Designing a nanobody against a HigA-family antidote protein

The target is the addiction module antidote protein, HigA family, from Pseudomonadota: MMHNPPHPGELLRDEVIGALDLSVTEAASRLAMSRVALSRVLNGKAGISPDLAVRLEQAGASTARAWLAMQANYDLWCAMQHKQPPVRRLQDATDETGTADAYGHA

The starting nanobody, numbered sequentially along its chain, is: QVKLEESGGGLVQAGGSLRLSCAASGRTDDIIVVGWFRQTPGKERELVAAISRRLGLTHYADSVKGRFTISRDNAKSTVYLQMNSLKPEDTAVYYCAAKVRGELGWYWGPGTQVTVSS

Modelled complex:
Amino acid sequence: MMHNPPHPGELLRDEVIGALDLSVTEAASRLAMSRVALSRVLNGKAGISPDLAVRLEQAGASTARAWLAMQANYDLWCAMQHKQPPVRRLQDATDETGTADAYGHA
Amino acid sequence: QVKLEESGGGLVQAGGSLRLSCAASGRTDDIIVVGWFRQTPGKERELVAAISRRLGLTHYADSVKGRFTISRDNAKSTVYLQMNSLKPEDTAVYYCAAKVRGELGWYWGPGTQVTVSS
């Protein structure tokens, strides 16, 4: 089943491991983690943890902040793909019009 | 669909330099890796260099390390290969290739000839 955009683990699989011609076993060894743990990330069954992001930076694969931003962007996209329950505004329209012209909001 | 158009090939003397460009169009937001491959007659295509779209992570074949530099301009959907210190054995047809998210295999450009004379 395909996600659009891809999981951050798919970026790691494609842009780091695939681009460097590494096996999953060799990549896991270099990242100081089990092959099973890495495979879960590559298959989208686990996210990029802050610990993994730091290890990726130390291993020369982008920055920890970039990995965590990609994870957050993916998680946000997933949340946007399903229907949320009804929510009410936290601010009344009067607060917004009180800072704008009489005809509306900014 | 992704379409790739190479430019910058030609004839150059040994020791010289060339810069190849690969302009992508179509589903460019779905591109995850762009690479340069080369092929001489009778041989399989070989990966020369690759760059990832988001990470900018680069990979080079051993035969070109230190002489070739791959770079990208995501705003123009263009990838460059700067080829310095060229040798006669670099003579080949150079192909731009792109891997697209969720698809197997590579999309290929038509290729551009690079000829290095001694």

Every structure and binding outcome here is a computational prediction, and none comes from an experiment.

Q: Trial 1 changes the nanobody's serine 52 to asparagine in CDR2 and arginine 101 to proline in CDR3. The starting design has no reliable docked position, so neither old residue has known contacts. Does predicted binding rise?

A: No, it falls. The variant cannot be placed reliably either, so contacts offer no explanation. The starting sequence remains the working design.

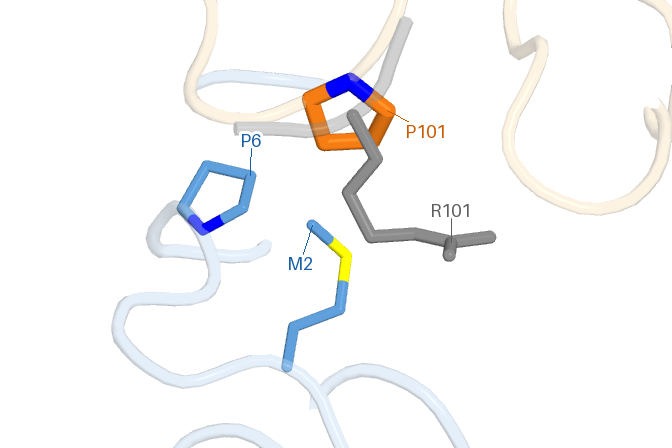
Arginine 101 to proline near the target's Met2 and Pro6, with the old binder laid onto the new pose, the old side chain gray, the new one orange and target residues blue. Throughout, dashed lines are the polar contacts of just the one model drawn; the text goes by what most predictions agree on, which may be fewer bonds.

Q: Trial 2 changes isoleucine 32 to histidine in CDR1 and arginine 101 to methionine, both without established partners. Does this undermine the working design's predicted binding?

A: Yes, it does, and no dependable pose emerges. Both trials so far remove the charge of Arg101, which may matter, but each also alters a second residue.

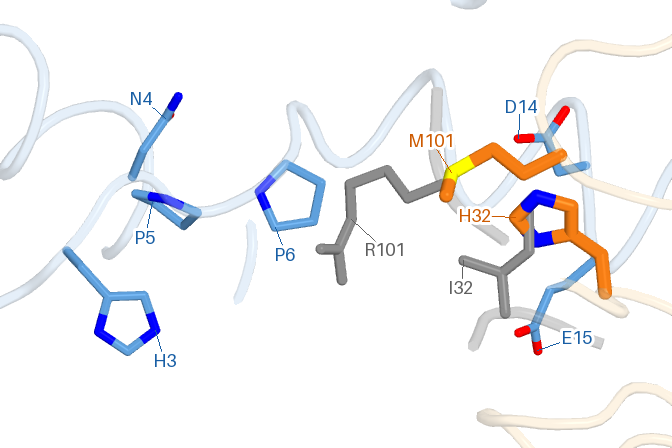
Isoleucine 32 to histidine and arginine 101 to methionine, with the target's His3 to Pro6, Asp14 and Glu15.

Q: Trial 3 pairs serine 52 to asparagine with leucine 55 to phenylalanine, two CDR2 positions with no contacts yet assigned. Is the variant a predicted improvement?

A: No, it is a step backward. Both side chains grow, but with the docking still uncertain there is no telling whether either crowds the target.

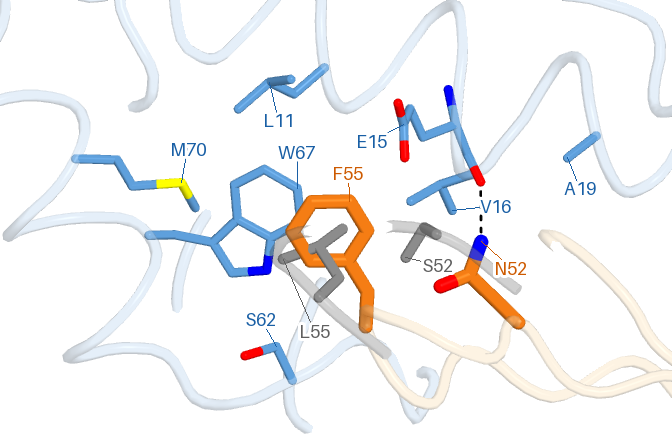
Serine 52 to asparagine and leucine 55 to phenylalanine, with target residues including Leu11, Glu15, Trp67 and Met70.

Q: Trial 4 changes only leucine 55 to glycine, again with the leucine's partners unknown. Going by the prediction, would I regret ordering it?

A: Probably, since modelled binding gets worse. Glycine removes a hydrophobic side chain and loosens the backbone. Either could be costly, though the model gives no trustworthy pose in which to check.

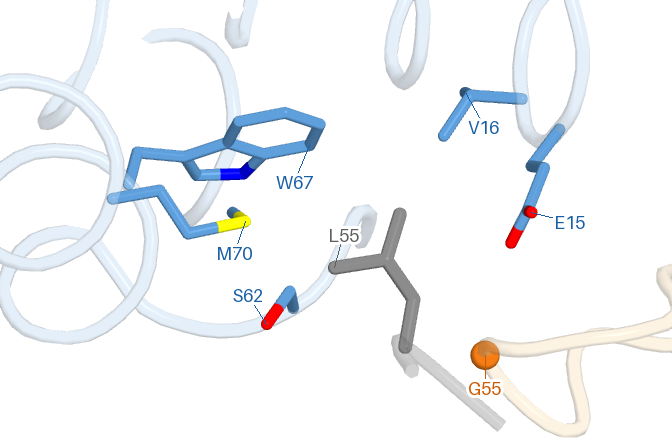
Leucine 55 to glycine, with the target's Glu15, Val16, Ser62, Trp67 and Met70.

Q: Trial 5 changes leucine 57 to lysine, at another CDR2 position without known contacts. Does the substitution favour or disfavour predicted binding?

A: It disfavours it. The complex stays unresolved, so it is only a guess that a charged side chain suits this position less well than a nonpolar one.

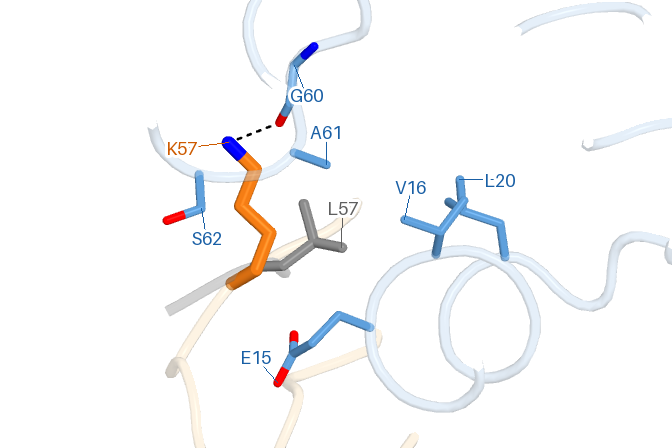
Leucine 57 to lysine, with target residues including Val16, Leu20, Ala61 and Ser62.

Q: Trial 6 changes serine 52 to phenylalanine and leucine 55 to phenylalanine. What the old residues touch is still undetermined. Is predicted binding better, or not?

A: It is worse. Two added aromatic rings bring no settled pose, and their effects cannot be separated. The working design is still the starting sequence.

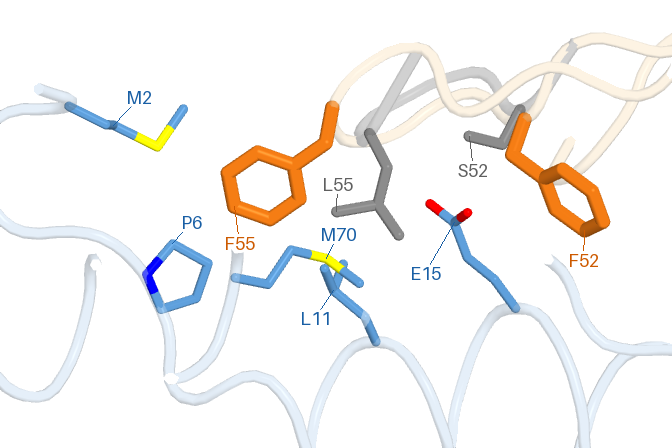
Serine 52 and leucine 55 each changed to phenylalanine, with the old binder laid onto the new pose and target residues including Leu11, Glu15 and Met70.

Q: Trial 7 changes arginine 53 to aspartate, reversing the charge of a CDR2 residue that has no assigned partner. Does predicted binding rise?

A: Yes, it rises, and the nanobody now docks in a credible position. The backbone of Asp53 forms a hydrogen bond with the target's Glu15, as do the backbones of the nanobody's Arg54 and Leu55. A glutamate is well suited to gathering several hydrogen bonds from one short loop.

The contacts do not explain why aspartate helps. Its negative charge lies close to that of Glu15, which is normally unfavourable, and a backbone bond needs no particular side chain. Perhaps losing the long arginine, or gaining a residue comfortable in tight turns, lets the loop settle. This variant becomes the working design.

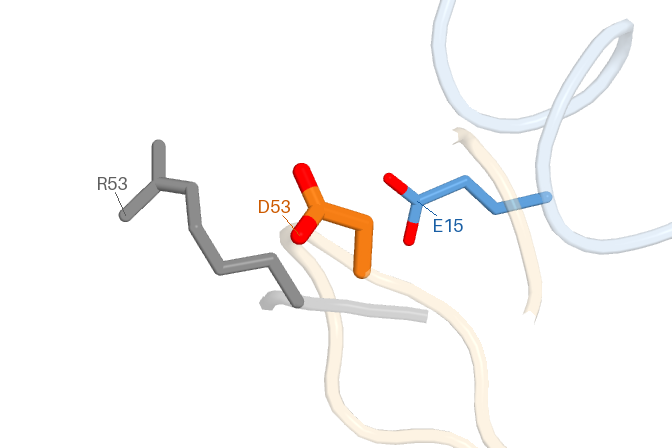
Arginine 53 to aspartate beside the target's Glu15.

Q: Trial 8 changes leucine 55 to lysine and arginine 101 to lysine. Besides its backbone bond, Leu55 nestles against the target's Leu11, Glu15, Trp67 and Met70, while Arg101 forms a salt bridge with the target's Asp14. Does the pair undermine predicted binding?

A: Yes, severely, and the pose is no longer reliable. Lysine keeps the positive charge at position 101 but introduces one at position 55, against a largely hydrophobic patch. That is the likelier problem, although the two substitutions are not tested apart.

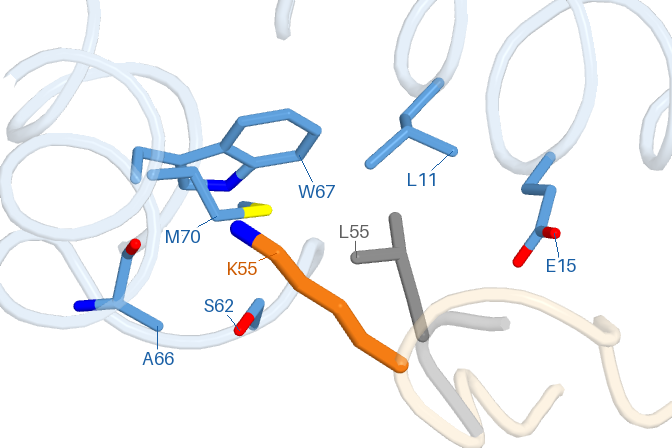
Leucine 55 to lysine, laid onto the earlier design's pose, with target residues including Leu11, Glu15, Trp67 and Met70.

Q: Trial 9 changes aspartate 53 to asparagine and leucine 55 to arginine. Asp53 sits close to the like-charged Glu15 of the target, and Leu55 covers the hydrophobic patch. Both bond to Glu15 through their backbones. Is this a predicted improvement?

A: No, it is a large step backward, with no dependable docking. On charge alone, both substitutions should suit a nearby glutamate. The cost of placing arginine on nonpolar surface probably outweighs that, but asparagine may share the blame.

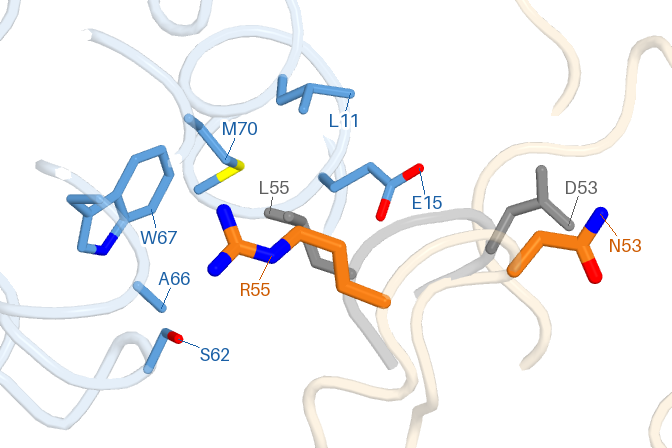
Aspartate 53 to asparagine and leucine 55 to arginine, laid onto the earlier design's pose, with target residues including Leu11, Glu15, Trp67 and Met70.

Q: Trial 10 changes isoleucine 32 to tryptophan and leucine 57 to isoleucine. Ile32 rests on the target's Asp14, and Leu57 on its Ala61 and Ser62. On the model's evidence, would I regret ordering this one?

A: Probably, because predicted binding gets worse and the pose becomes uncertain. Tryptophan may be too large for the space beside Asp14. Isoleucine also branches nearer the backbone than leucine, so even that modest swap could alter the fit.

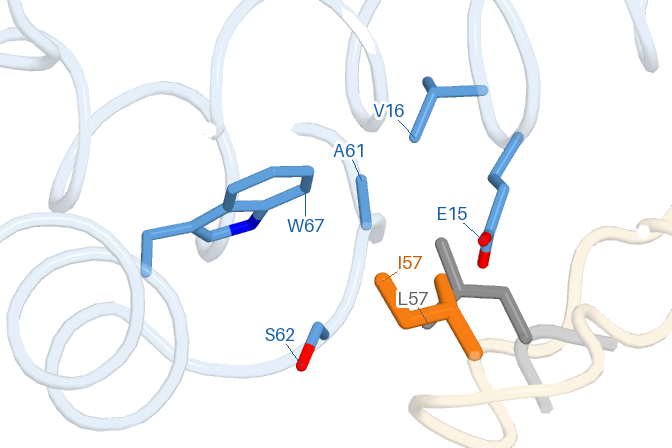
Leucine 57 to isoleucine, with the target's Glu15, Val16, Ala61, Ser62 and Trp67.

Q: Trial 11 changes serine 52 to arginine and arginine 54 to lysine. Ser52 touches the target's Glu15 and hydrogen-bonds to it. Arg54 lies along the target's Pro6, Leu11 and Glu15, in addition to making its backbone bond. Does the pair favour or disfavour modelled binding?

A: It strongly disfavours it, and the nanobody loses its defined position. A plausible reading is that serine fits a tight space beside Glu15, where arginine has no room despite its complementary charge. The lysine's share is unknown.

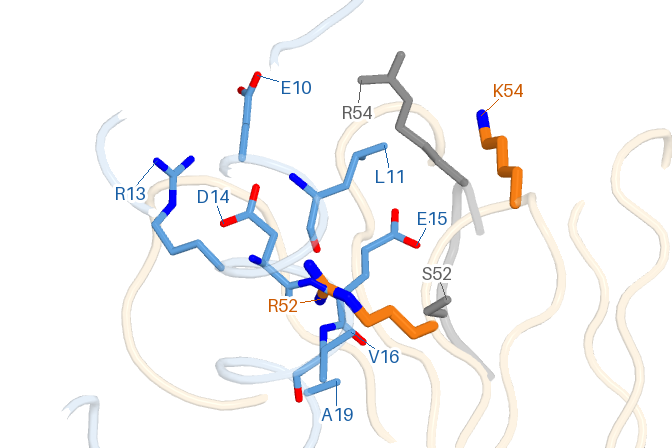
Serine 52 to arginine and arginine 54 to lysine, laid onto the earlier design's pose, with target residues including Leu11, Asp14, Glu15 and Ala19.

Q: Trial 12 changes only leucine 55 to tyrosine, where the leucine meets the target's Leu11, Glu15, Trp67 and Met70. Is predicted binding better, or not?

A: It is far worse, and no convincing pose remains. Tyrosine adds no charge, but it brings a rigid ring and a polar tip. Since variants carrying glycine, phenylalanine, lysine or arginine here also lose ground, the site seems to need both leucine's hydrophobicity and its shape.

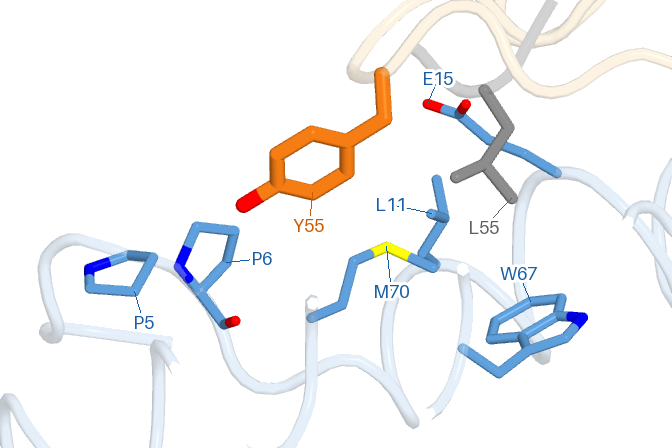
Leucine 55 to tyrosine, with the target's Pro5, Pro6, Leu11, Glu15, Trp67 and Met70.

Q: Trial 13 changes only arginine 54 to aspartate. The arginine contacts the target's Pro6, Leu11 and Glu15, with a backbone hydrogen bond to the glutamate. Does predicted binding rise?

A: No, it falls sharply, and the docking becomes unreliable. Aspartate is probably too short to replace arginine's packing, and it adds another negative charge near Glu15. The same substitution helps one position earlier, so its value depends on what the old side chain is doing.

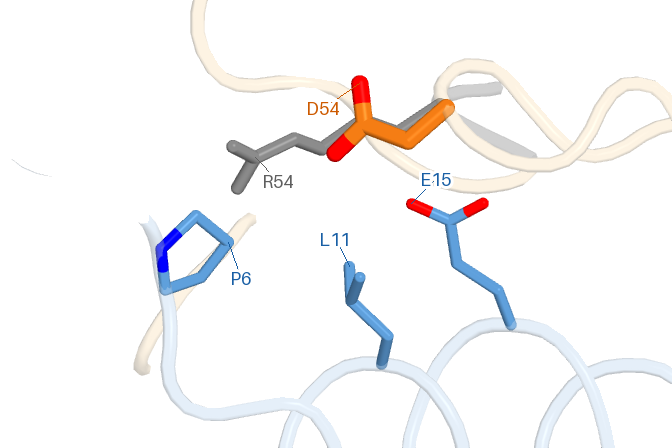
Arginine 54 to aspartate, with the target's Pro6, Leu11 and Glu15.

Q: Trial 14 combines leucine 55 to lysine with lysine 99 to serine in CDR3. Leu55 occupies the hydrophobic patch, while Lys99 leans on the target's Gly18 and forms a salt bridge with its Asp21. Does this undermine what the working design is predicted to do well?

A: Yes, badly, leaving no firm pose. Serine has neither the reach nor the charge for that salt bridge. However, lysine at position 55 has already appeared in a large loss, so this trial cannot establish what Lys99 is worth.

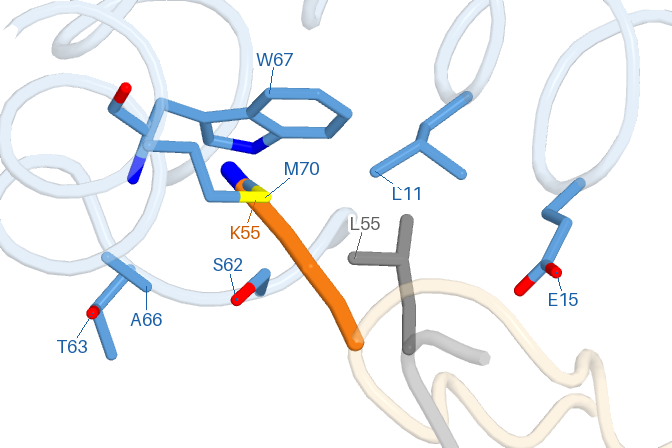
Leucine 55 to lysine, laid onto the earlier design's pose, with target residues including Leu11, Glu15, Trp67 and Met70.

Q: Trial 15 changes serine 52 to leucine and histidine 59 to glutamine, both in CDR2. Ser52 hydrogen-bonds to the target's Glu15, and His59 rests against its Leu20. Is the variant a predicted improvement?

A: No, it is a major step backward, and its placement is uncertain. Leucine has no hydroxyl to offer Glu15, and glutamine lacks the flat ring that lies on Leu20. Either loss, or both, could be responsible.

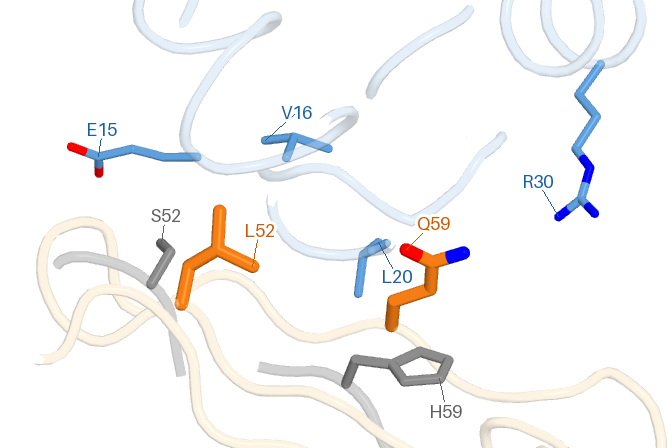
Serine 52 to leucine and histidine 59 to glutamine, with the target's Glu15, Val16, Leu20 and Arg30.

Q: Trial 16 changes glycine 56 to proline and leucine 57 to proline. Gly56 only grazes the target's Glu15, and Leu57 touches its Ala61 and Ser62. Judging by the prediction, would I regret ordering it?

A: Very probably, as modelled binding gets much worse and the pose is lost. Glycine permits backbone angles that proline forbids, so consecutive prolines could distort the loop that holds Glu15. A residue with little direct contact may still matter for shape.

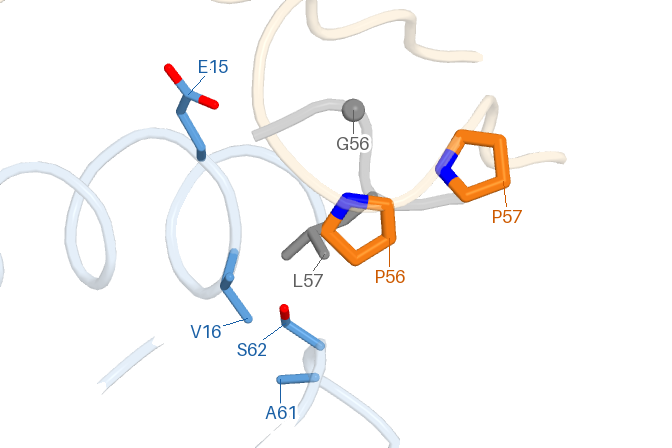
Glycine 56 and leucine 57 each changed to proline, with the target's Glu15, Val16, Ala61 and Ser62.

Q: Trial 17 changes leucine 57 to phenylalanine and lysine 99 to arginine. Leu57 lies on the target's Ala61 and Ser62, and Lys99 contacts its Gly18 and pairs with its Asp21. Does this favour or disfavour predicted binding?

A: It strongly favours it. Phe57 keeps the contact with Ala61, leaves Ser62 and reaches the target's Val16, Ala19 and Leu20. Arg99 retains both of lysine's contacts and adds a hydrogen bond to the backbone of Gly18. Elsewhere, the nanobody's framework residue Leu47 now meets Leu20, and its CDR2 residue Ala50 meets Ala19.

The broad ring probably covers nonpolar surface that the lysine, isoleucine and proline tried at position 57 cannot. Arginine's branched tip can serve a carboxylate and a backbone carbonyl at once. Neither substitution can be credited alone, and both enter the working design.

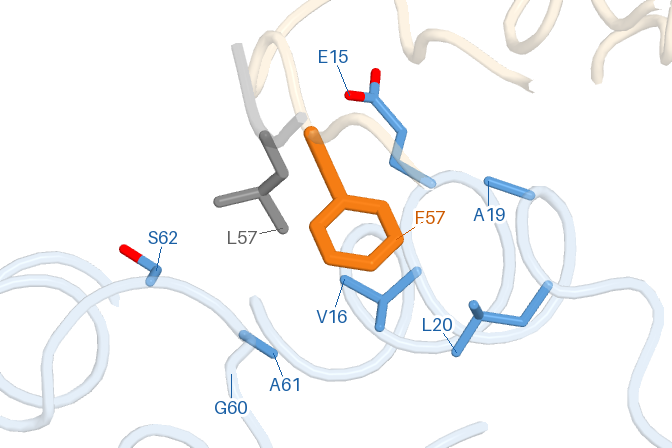
Leucine 57 to phenylalanine, with target residues including Val16, Ala19, Leu20 and Ala61.

Q: Trial 18 changes alanine 50 to glycine and serine 52 to valine. Ala50 touches the target's Ala19, and Ser52 still makes its hydrogen bond to Glu15. Is predicted binding better, or not?

A: It is much worse. Gly50 makes no lasting contact, and Val52 touches Glu15 without bonding to it. The nanobody's Trp106 gains a contact with Ala19, but Arg99 loses both its bond to Gly18 and its salt bridge with Asp21. Two small changes in CDR2 thus seem to shift the fit of CDR3. Every replacement for Ser52 has accompanied a loss, though always alongside another substitution.

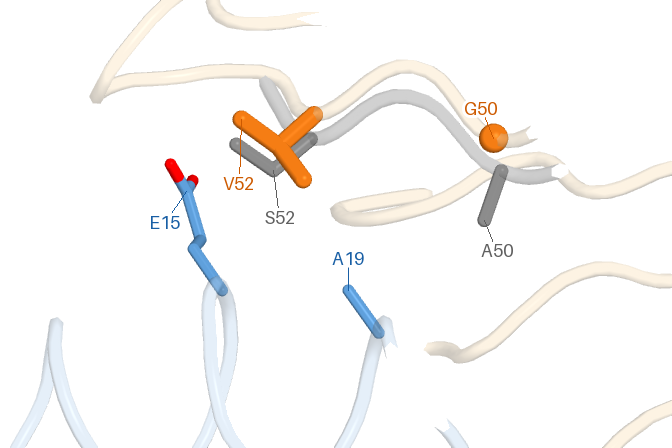
Alanine 50 to glycine and serine 52 to valine, with the target's Glu15 and Ala19.

Q: Trial 19 changes aspartate 29 to phenylalanine and isoleucine 32 to alanine, both in CDR1. Asp29 has no consistent contact with the target, and Ile32 rests on its Asp14. Does predicted binding rise?

A: Yes, it rises. Phe29 makes no consistent contact either, and Ala32 still touches Asp14. The new interactions are in CDR3, where Arg101 forms a salt bridge with the target's Glu15 and the backbone of Gly102 hydrogen-bonds to Asp14.

A smaller residue at position 32 may let CDR3 approach more closely, which would fit the losses seen with histidine and tryptophan there. Removing the charge of Asp29 could also help near an acidic surface. The two effects are not separated, and both substitutions are kept.

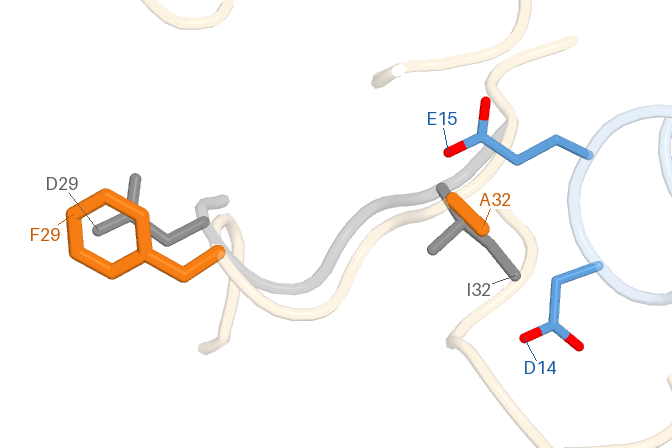
Aspartate 29 to phenylalanine and isoleucine 32 to alanine, with the target's Asp14 and Glu15.

The variant from trial 19 is the best design overall, with a confidently modelled interface and predicted binding far better than at the start. It carries aspartate 29 to phenylalanine, isoleucine 32 to alanine, arginine 53 to aspartate, leucine 57 to phenylalanine and lysine 99 to arginine.

Its sequence is: QVKLEESGGGLVQAGGSLRLSCAASGRTFDIAVVGWFRQTPGKERELVAAISDRLGFTHYADSVKGRFTISRDNAKSTVYLQMNSLKPEDTAVYYCAARVRGELGWYWGPGTQVTVSS

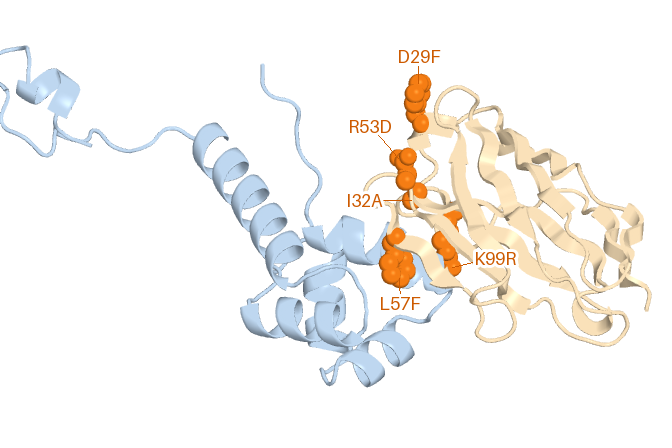
The whole final complex, with the target pale blue, the nanobody pale orange and the side chains that differ from the start as orange spheres.

The predictions favour a binder built around the target's Glu15. The nanobody holds it with the small hydroxyl side chain of Ser52, the backbone of residues 53 to 55 and the positive charge of Arg101. Aspartate is preferred to arginine at position 53, for reasons the contacts leave open.

On either side, the models favour well-fitted packing. The long side chain of Arg54 lies on the target's Leu11, and Leu55 meets Leu11 and Met70. The ring of Phe57 covers the target's Val16, Ala19 and Leu20, supported by the nanobody's Val33 and Ala50 on Ala19, and its Leu47 and His59 on Leu20. At the edges, Arg99 bonds to the target's Gly18 and Asp21, and Trp106 also hydrogen-bonds to Asp21. A small Ala32 and the backbone of Gly102 meet the target's Asp14.

The predictions argue most clearly against tyrosine or glycine at position 55, aspartate at 54 and lysine at 57, each tested alone. Paired substitutions also caution against positive charge at 55, larger side chains at 32 or 52, glycine at 50, and prolines at 56 and 57. Although this site is acidic, the predictions favour positive charge only where the side chain also fits.